# Fitting a Minibinder to the Charged and Oily Surface of YceD

A surface that mixes charged and oily groups poses an awkward chemical problem. Burying nonpolar side chains is usually rewarding, but a charge pulled away from water needs a partner. Such a site is found on our target, the large ribosomal RNA subunit accumulation protein YceD from Saccharospirillaceae. All structures and binding effects described here are computed, and none comes from a laboratory measurement.

Target sequence: MSNFELPDRVNPYQLADKLTLLEGVISAKRLKRLDETTAGIDESAQVSLRFDRDESGRRLIFGHVTAIVNLQCQRCLQVYGSKLDGDFTLTLVYNDEMAKALPAHLDALLLLPDALLDVADIVEEELLLSLPMHAMHPDSECRIETQFGTDESKGSPEKAPNPFDVLKVLK

Starting binder, 72 residues: DEDEDEDKEERRREKRRLLQRFLKVFIKLGMPPPYFRRIFLVLFDNEDMDVSRMERFFRRFMRRMMERFEAQ

Here is the predicted structure of the unmutated complex.
């Protein structure tokens, strides 16, 4: 992967007209909101953005983002690095009418043709969408759950079928 | 400045109402409240994120969740 820091802002309409591929990194300091809502980010995100046009002339951004984000494991409560890997496609539109006219599987990015896109914004949004619903190590790496000596949550502490329901059958 | 503050407060109220609607859907889907907070409350504080952009982000989120379920 390229280690070049991606530009802060670009004109995505011009890049799409030139069929441009941007590959590089976004340093953790540019992912401030993701850093603040997690246990932090220590490493740069790896980013690939392909600016292209489809057969109907729509301008598209095809993105691929990988990153490691620190999260607190719900089972053992230790902080671990969660690997995020997201793919997205955004269609450039310059008004709400165009956004509403897109096929349902396409996502709009509303931006006037002369405006600049903050690259970190779309990358951060994808990383937010890629966050796991339940933050947990793989089971093999979460070896200390029994050493806490407390009634730890077993992932989702739901009331529906618990061990006490099994005891009702024995009575 | 007072007039600007009132317009800014109205935009925040609109975003809050939209987030409350998202939260209702989120709860019906059984998603954990800390997960919702992590993803969606960041949108509330982003001044570049108007209501229309929040709705488009939510639509991306819902599609992503449906794709995750179908991949299992």
């Amino acid at each position: 992967m390229s280690n070049f820091e991606l530009p802060d802002r670009v004109n995505p309409y011009q890049l799409a007209d030139k069929l441009t591929l941007l590959e590089g990194v976004i340093s953790a300091k540019r992912l401030k909101r993701l850093d603040e809502t997690t246990a932090g980010i220590d490493e740069s995100a790896q980013v690939s953005l392909r600016f292209d046009r489809d057969e109907s002339g729509r301008r598209l951004i095809f993105g691929h983002v990988t990153a490691i984000v620190n999260l607190q494991c719900q089972r053992c409560l230790q902080v671990y690095g969660s690997k995020l890997d997201g793919d997205f496609t955004l269609t450039l539109v310059y008004n709400d009418e165009m956004a509403k006219a897109l096929p349902a599987h396409l996502d709009a990015l509303l931006l006037l043709p002369d405006a600049l896109l903050d690259v970190a914004d779309i990358v951060e949004e994808e990383l937010l969408l890629s966050l796991p619903m339940h933050a947990m190590h793989p089971d093999s790496e979460c070896r200390i759950e029994t050493q806490f000596g407390t009634d730890e949550s077993k992932g989702s502490p739901e009331k529906a079928p618990n061990p006490f329901d099994v005891l009702k059958v024995l009575k | 400045d007072e007039d600007e503050d009132e317009d800014k407060e109205e935009r925040r109220r609109e975003k809050r109402r939209l987030l409350q609607r998202f939260l209702k859907v989120f709860i019906k889907l059984g998603m954990p409240p800390p997960y919702f907070r992590r993803i969606f409350l960041v949108l509330f504080d982003n001044e570049d994120m108007d209501v229309s952009r929040m709705e488009r982000f939510f639509r991306r989120f819902m599609r992503r969740m449906m794709e995750r379920f179908e991949a299992q």

At the start, the binder's helix 3 faces the target's acidic Asp107, Glu125 and Glu126, along with Leu129. Helix 2 and the loop before it cover target residues Leu131 to His134 and reach toward Arg33 and Thr37. A script chooses the binder edits, and each design is compared with the working design, the best one so far.

## 1. Asn46→Asp + Arg53→His + Arg64→Lys

Problem: The binder's Asn46 rests against target Arg33, while its Arg53 and Arg64 form salt bridges with target Glu125 and Glu126, respectively. What follows from changing all three?

Solution: Predicted binding is improved, and this becomes the working design. Asp46 pairs with Arg33, and His53 hydrogen-bonds to Glu125. Lys64 keeps the Glu126 bridge while reaching the target's Leu129 and Asp87 backbone. The pose also shifts, bringing binder helix 1 against target Phe164, Leu167 and Leu170. Better charge pairing and added nonpolar burial may both help, but no single edit can take the credit.

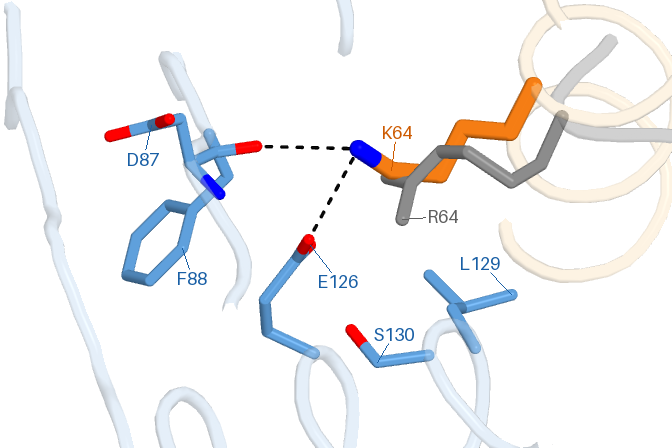
Arg64→Lys is shown with the old side chain in gray, the new one in orange, and target Asp87, Phe88, Glu126, Leu129 and Ser130 in blue. Throughout, dashed lines are the polar contacts of just the one model drawn; a bond that most other predictions lack is treated as absent in the text.

## 2. Met31→Tyr

Problem: Binder Met31, in the loop before helix 2, lies against target Met133. How does an aromatic ring fare here?

Solution: The design ranks lower. Tyr31 only grazes target His134, and the binder shifts. A flexible methionine probably fits against Met133 more easily than a rigid ring does.

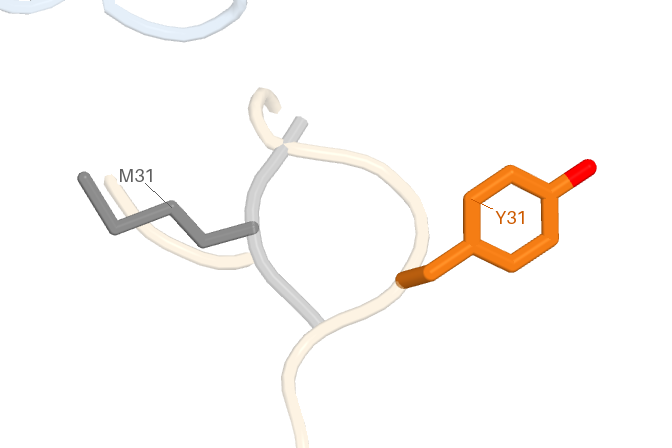
Met31→Tyr is shown with the old binder overlaid on the new pose and no target residue near enough to draw.

## 3. Arg63→Lys

Problem: Binder Arg63 bridges to target Asp107, leans on His105 and hydrogen-bonds to the Ala104 backbone. Is lysine interchangeable with it?

Solution: The edit brings a large predicted loss. Lys63 keeps the salt bridge, but its hydrogen bond moves to the His105 backbone and the packing against that residue disappears. Arginine's broad, flat guanidinium group seems to supply a fit that charge alone cannot.

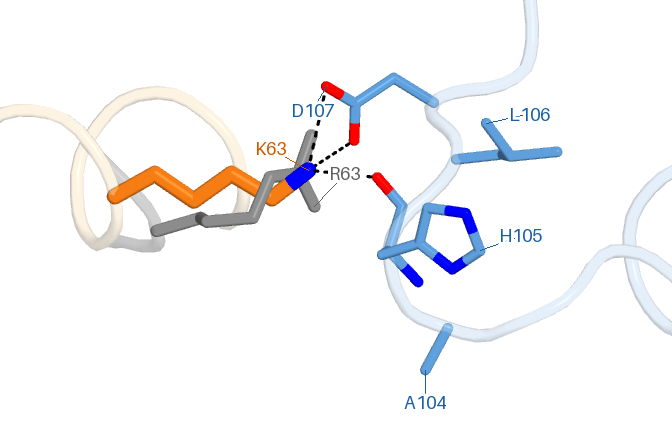
Arg63→Lys is shown beside target Ala104, His105, Leu106 and Asp107.

## 4. Pro32→Thr

Problem: The binder's loop residue Pro32 nestles against target Met133 and His134. What does threonine do in its place?

Solution: Predicted binding is sharply reduced. Thr32 finds no lasting contact, the pose moves, and binder Tyr35 loses its hydrogen bond to the target's Leu131 backbone. Proline likely provides both a nonpolar surface and a stiff loop that positions its neighbors.

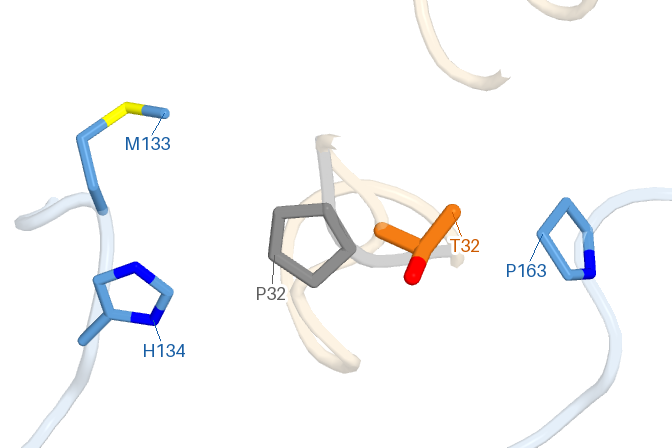
Pro32→Thr is shown with target Met133, His134 and Pro163.

## 5. Arg60→His

Problem: From binder helix 3, Arg60 pairs with target Glu125 and Glu126 and touches Asp107 and Leu129. Can histidine fill this role?

Solution: The change is computed to be strongly unfavorable. The binder cannot be placed reliably, so its new contacts are unknown. Histidine is shorter and mostly neutral, which plausibly leaves this acidic cluster without a countercharge.

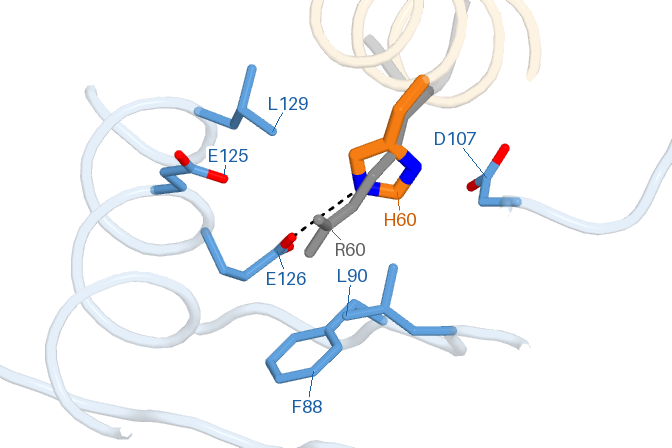
Arg60→His is shown among target Phe88, Leu90, Asp107, Glu125, Glu126 and Leu129.

## 6. Val42→Glu

Problem: Val42, on binder helix 2, sits against target Arg33 and Glu36. How does an acid behave between these opposite charges?

Solution: The design ranks far lower. Glu42 does form a salt bridge with Arg33, but it also comes close to the negative Glu36. The pose shifts, and helix 1 contacts are lost. Repulsion and the cost of shedding water probably outweigh the new pairing.

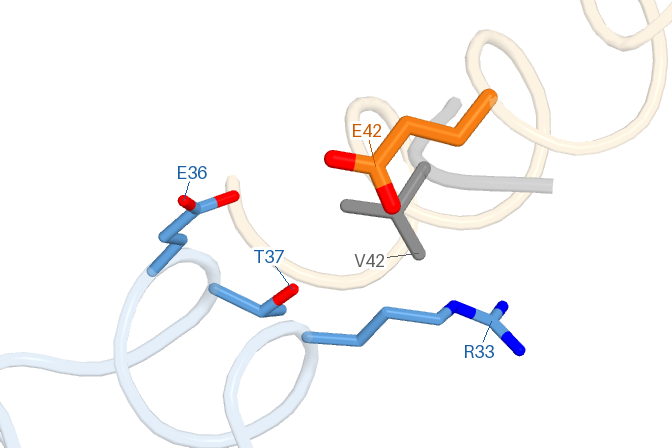
Val42→Glu is shown with target Arg33, Glu36 and Thr37.

## 7. Phe44→Gln

Problem: Phe44, also on binder helix 2, covers target Leu170. What is the effect of a polar amide here?

Solution: The predicted effect is negative. Gln44 has no persistent partner, and in the shifted pose binder Leu19 also leaves Leu170. The phenyl ring may help hold together a nonpolar patch shared by helices 1 and 2.

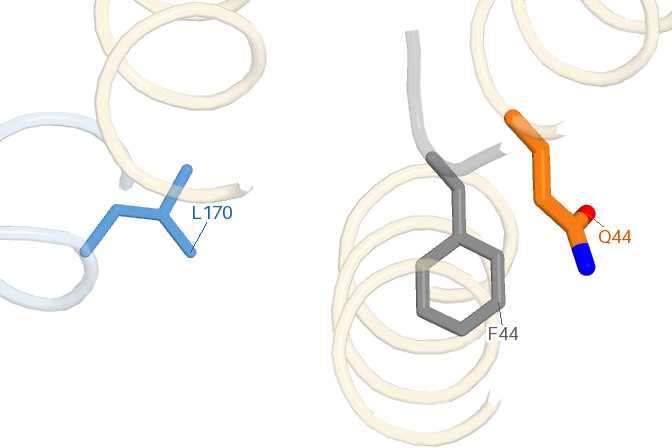
Phe44→Gln is shown next to target Leu170.

## 8. Arg38→Pro

Problem: Binder Arg38 hydrogen-bonds with target Thr37, partly through its own backbone, and lies along Leu131. What happens with proline at this point in helix 2?

Solution: Predicted binding is reduced. Pro38 merely brushes Thr37, and the hydrogen bonds are gone. Losing the long polar side chain is a likely cause, and proline may also strain the helix.

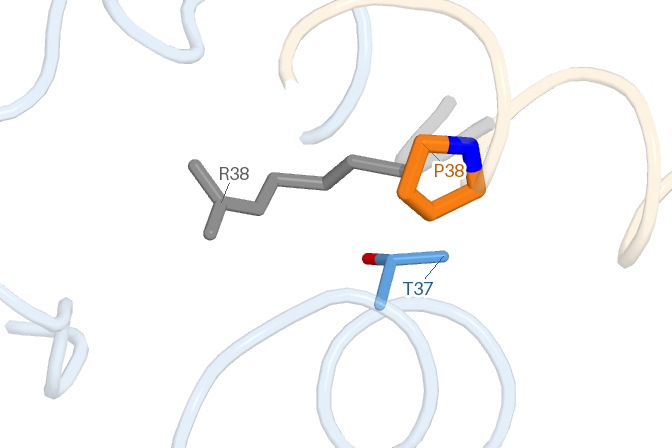
Arg38→Pro is shown near target Thr37, with the old binder overlaid on the new pose.

## 9. Leu43→Gln

Problem: Binder Leu43 makes only glancing contact with target Arg33. Does a side chain that can hydrogen-bond make a difference?

Solution: Predicted binding is essentially unchanged, and the working design keeps leucine. Gln43 hydrogen-bonds to Arg33, but binder Asp46 loses its salt bridge to that same residue. One interaction appears to be traded for another.

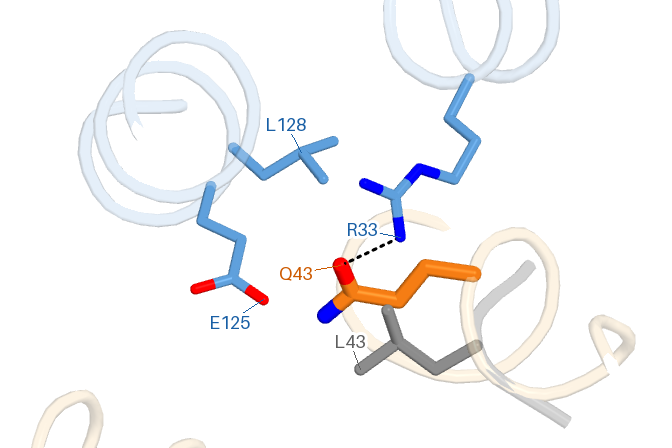
Leu43→Gln is shown with target Arg33, Glu125 and Leu128.

## 10. Val42→Asp + His53→Tyr + Arg63→Ser

Problem: Binder Val42 touches target Arg33 and Glu36, His53 bonds to target Glu125, and Arg63 engages the target's Ala104, His105 and Asp107. How do these three edits combine?

Solution: They are computed to be very unfavorable, and no trustworthy pose emerges. The acid at 42 and the loss of Arg63 echo designs 6 and 3, so both are suspects. The effect of Tyr53 cannot be separated out.

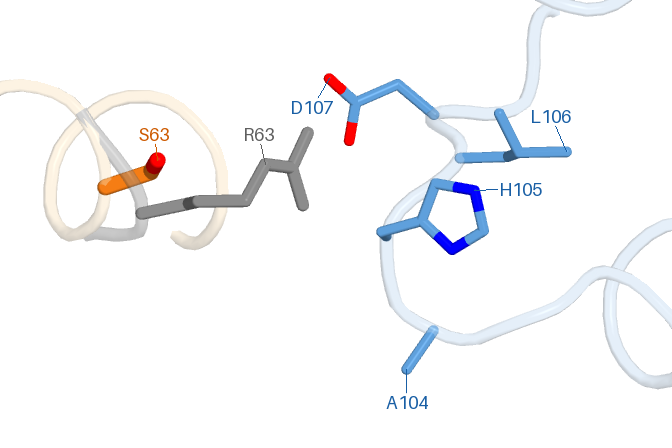
Arg63→Ser is shown beside target Ala104, His105, Leu106 and Asp107.

## 11. Tyr35→Met

Problem: Tyr35, early in binder helix 2, hydrogen-bonds to the target's Leu131 backbone and rests on Pro132 and Met133. Can a flexible nonpolar chain substitute?

Solution: The result is a predicted loss. Met35 only skims target Leu71, Leu131, Pro132 and Ala135, and the hydrogen bond vanishes. This target loop seems to favor tyrosine's combination of a broad ring and a hydroxyl.

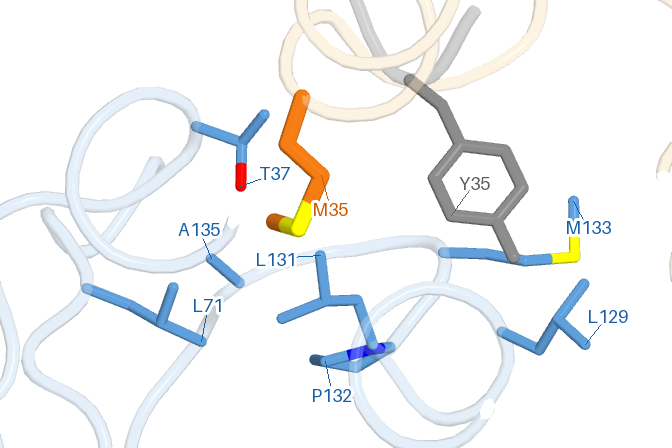
Tyr35→Met is shown with target Thr37, Leu71, Leu129, Leu131, Pro132, Met133 and Ala135.

## 12. Gln20→Met + Lys64→Leu + Arg68→Tyr

Problem: Binder Gln20 touches target Leu167, Lys64 engages target Asp87, Glu126 and Leu129, and Arg68 hydrogen-bonds to the Leu129 backbone. What if all three become more hydrophobic?

Solution: The predicted effect is strongly negative, and the binder's placement is too uncertain to interpret. Removing two positive charges near an acidic surface is a plausible cause, though none of these edits is tested alone.

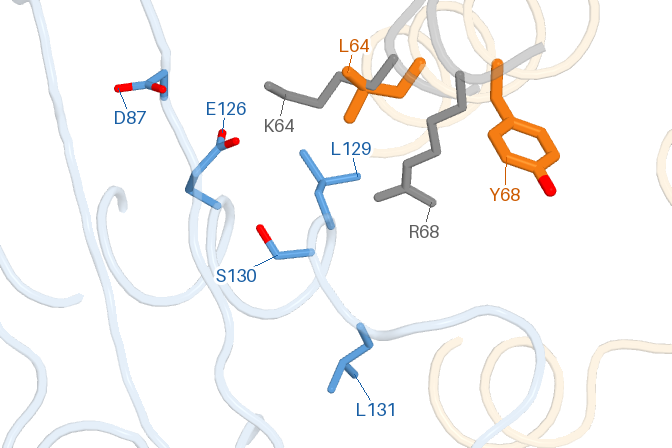
Lys64→Leu and Arg68→Tyr are shown with target Asp87, Glu126, Leu129, Ser130 and Leu131.

## 13. Arg37→Tyr

Problem: Arg37, on binder helix 2, lies against target Val166. How does tyrosine compare beside this nonpolar partner?

Solution: This design ranks lower. Tyr37 makes no stable target contact, and binder Pro32 comes away from target Met133 and His134. Arginine's flexible stem may reach Val166 in a way the ring cannot.

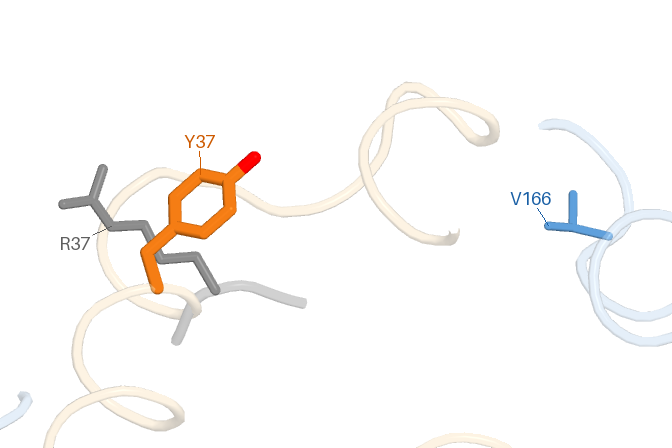
Arg37→Tyr is shown near target Val166.

## 14. Leu19→Trp + Phe44→Tyr + Phe61→Trp

Problem: Binder Leu19 and Phe44 share target Leu170, while binder Phe61 sits on target Leu129. What do larger aromatic side chains bring?

Solution: Together they are computed to be unfavorable. Trp61 stays on Leu129, but Trp19 and Tyr44 hold no target contact in the shifted pose. The Leu170 patch may depend on a close fit, although the individual effects are unresolved.

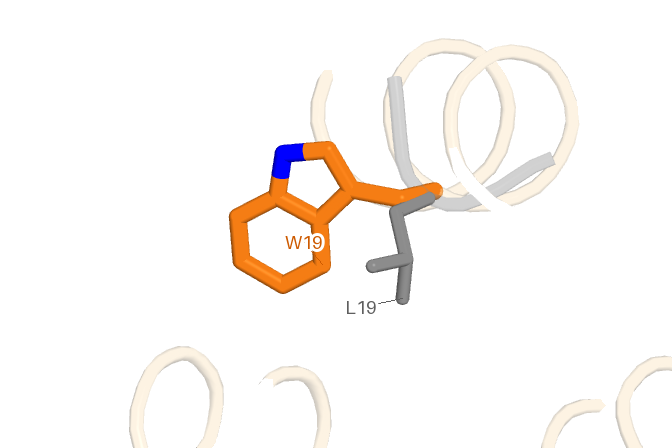
Leu19→Trp is shown with the old binder overlaid on the new pose and no target residue within drawing range.

## 15. Leu19→Met + Arg38→His + Phe44→Met

Problem: Binder Leu19 and Phe44 meet target Leu170, and Arg38 engages target Thr37 and Leu131. How do two methionines and a histidine perform?

Solution: Predicted binding is greatly reduced. Neither methionine settles on the target, His38 touches Thr37 without hydrogen bonds, and the pose moves. Weakening two parts of the interface at once may explain the size of the drop.

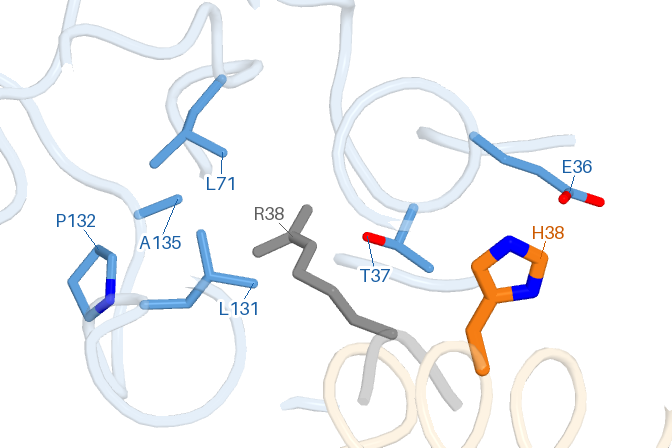
Arg38→His is shown with target Glu36, Thr37, Leu71, Leu131, Pro132 and Ala135.

## 16. Pro34→Val

Problem: Pro34, near the start of binder helix 2, has no regular contact with the target. Does replacing it matter?

Solution: The edit yields a predicted gain and joins the working design. Val34 also stays clear of the target, though binder Val42 now reaches target Leu128. The contacts do not fully explain the result. Removing a proline may let the helix settle differently.

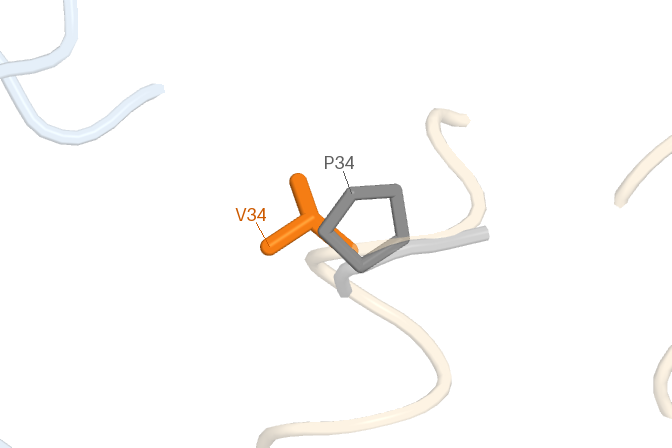
Pro34→Val is shown with no target residue close enough to draw.

## 17. Asp46→Val

Problem: Asp46, in the binder loop after helix 2, forms a salt bridge with target Arg33. How does an uncharged side chain compare?

Solution: The predicted effect is negative. Val46 still touches Arg33 but cannot pair with its charge, and binder contacts with target Pro163 and Leu167 fall away. This single edit suggests that the aspartate's charge is useful here.

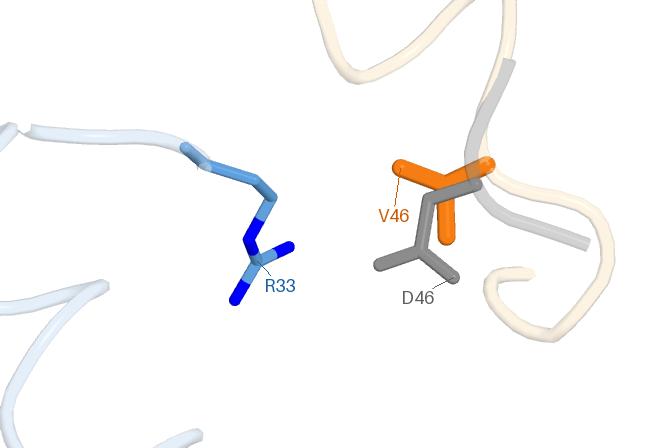
Asp46→Val is shown beside target Arg33.

## 18. Arg16→Met + Lys28→Arg + Pro32→Ser

Problem: On binder helix 1, Arg16 touches target Leu170 and Lys28 has no steady partner, while Pro32 rests on target Met133 and His134. What comes of editing all three?

Solution: The design ranks lower, and none of the new side chains maintains a target contact. Losing Pro32 is a likely contributor given design 4, but the other edits may matter too.

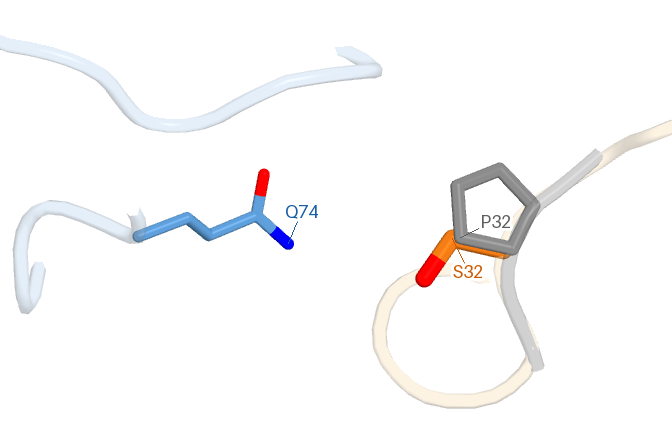
Pro32→Ser is shown near target Gln74, with the old binder overlaid on the new pose.

## What the target wants

The best design overall is design 16, carrying Asn46→Asp + Arg53→His + Arg64→Lys + Pro34→Val. It ranks far higher than the start, and its interface is predicted with confidence.

Final sequence: DEDEDEDKEERRREKRRLLQRFLKVFIKLGMPPVYFRRIFLVLFDDEDMDVSHMERFFRRFMRKMMERFEAQ

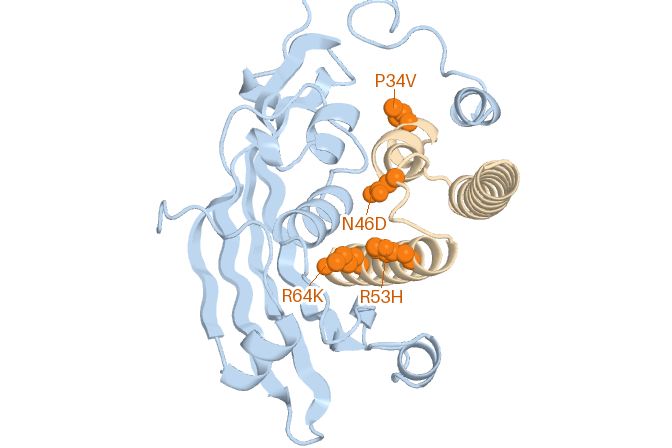
The final complex is shown with the target in pale blue, the binder in pale orange, and side chains that differ from the start as orange spheres.

At the target's acidic patch, the predictions favor arginine at binder positions 60 and 63, with even lysine a poor substitute at 63. Lys64 and His53 add polar contacts, though their separate worth is unknown, and Phe57 and Phe61 cover target Leu129.

Along the target loop from Leu131 to His134, the binder's Met31, Pro32 and Tyr35 are preferred, with Arg38 linking to target Thr37. Near target Arg33, the predictions favor an acid at binder position 46 and nonpolar valine at 42. On the oily stretch from target Pro163 to Leu170, they support keeping binder Phe44 and Arg37 and, less directly, Leu19. Away from the contact surface, valine is preferred to proline at binder position 34.

The predictions argue against placing an acid beside target Glu36, stripping positive charge from helix 3, or replacing the binder's Pro32. They also discourage assuming that a bigger ring or a new salt bridge will help, since either can come at the cost of contacts elsewhere.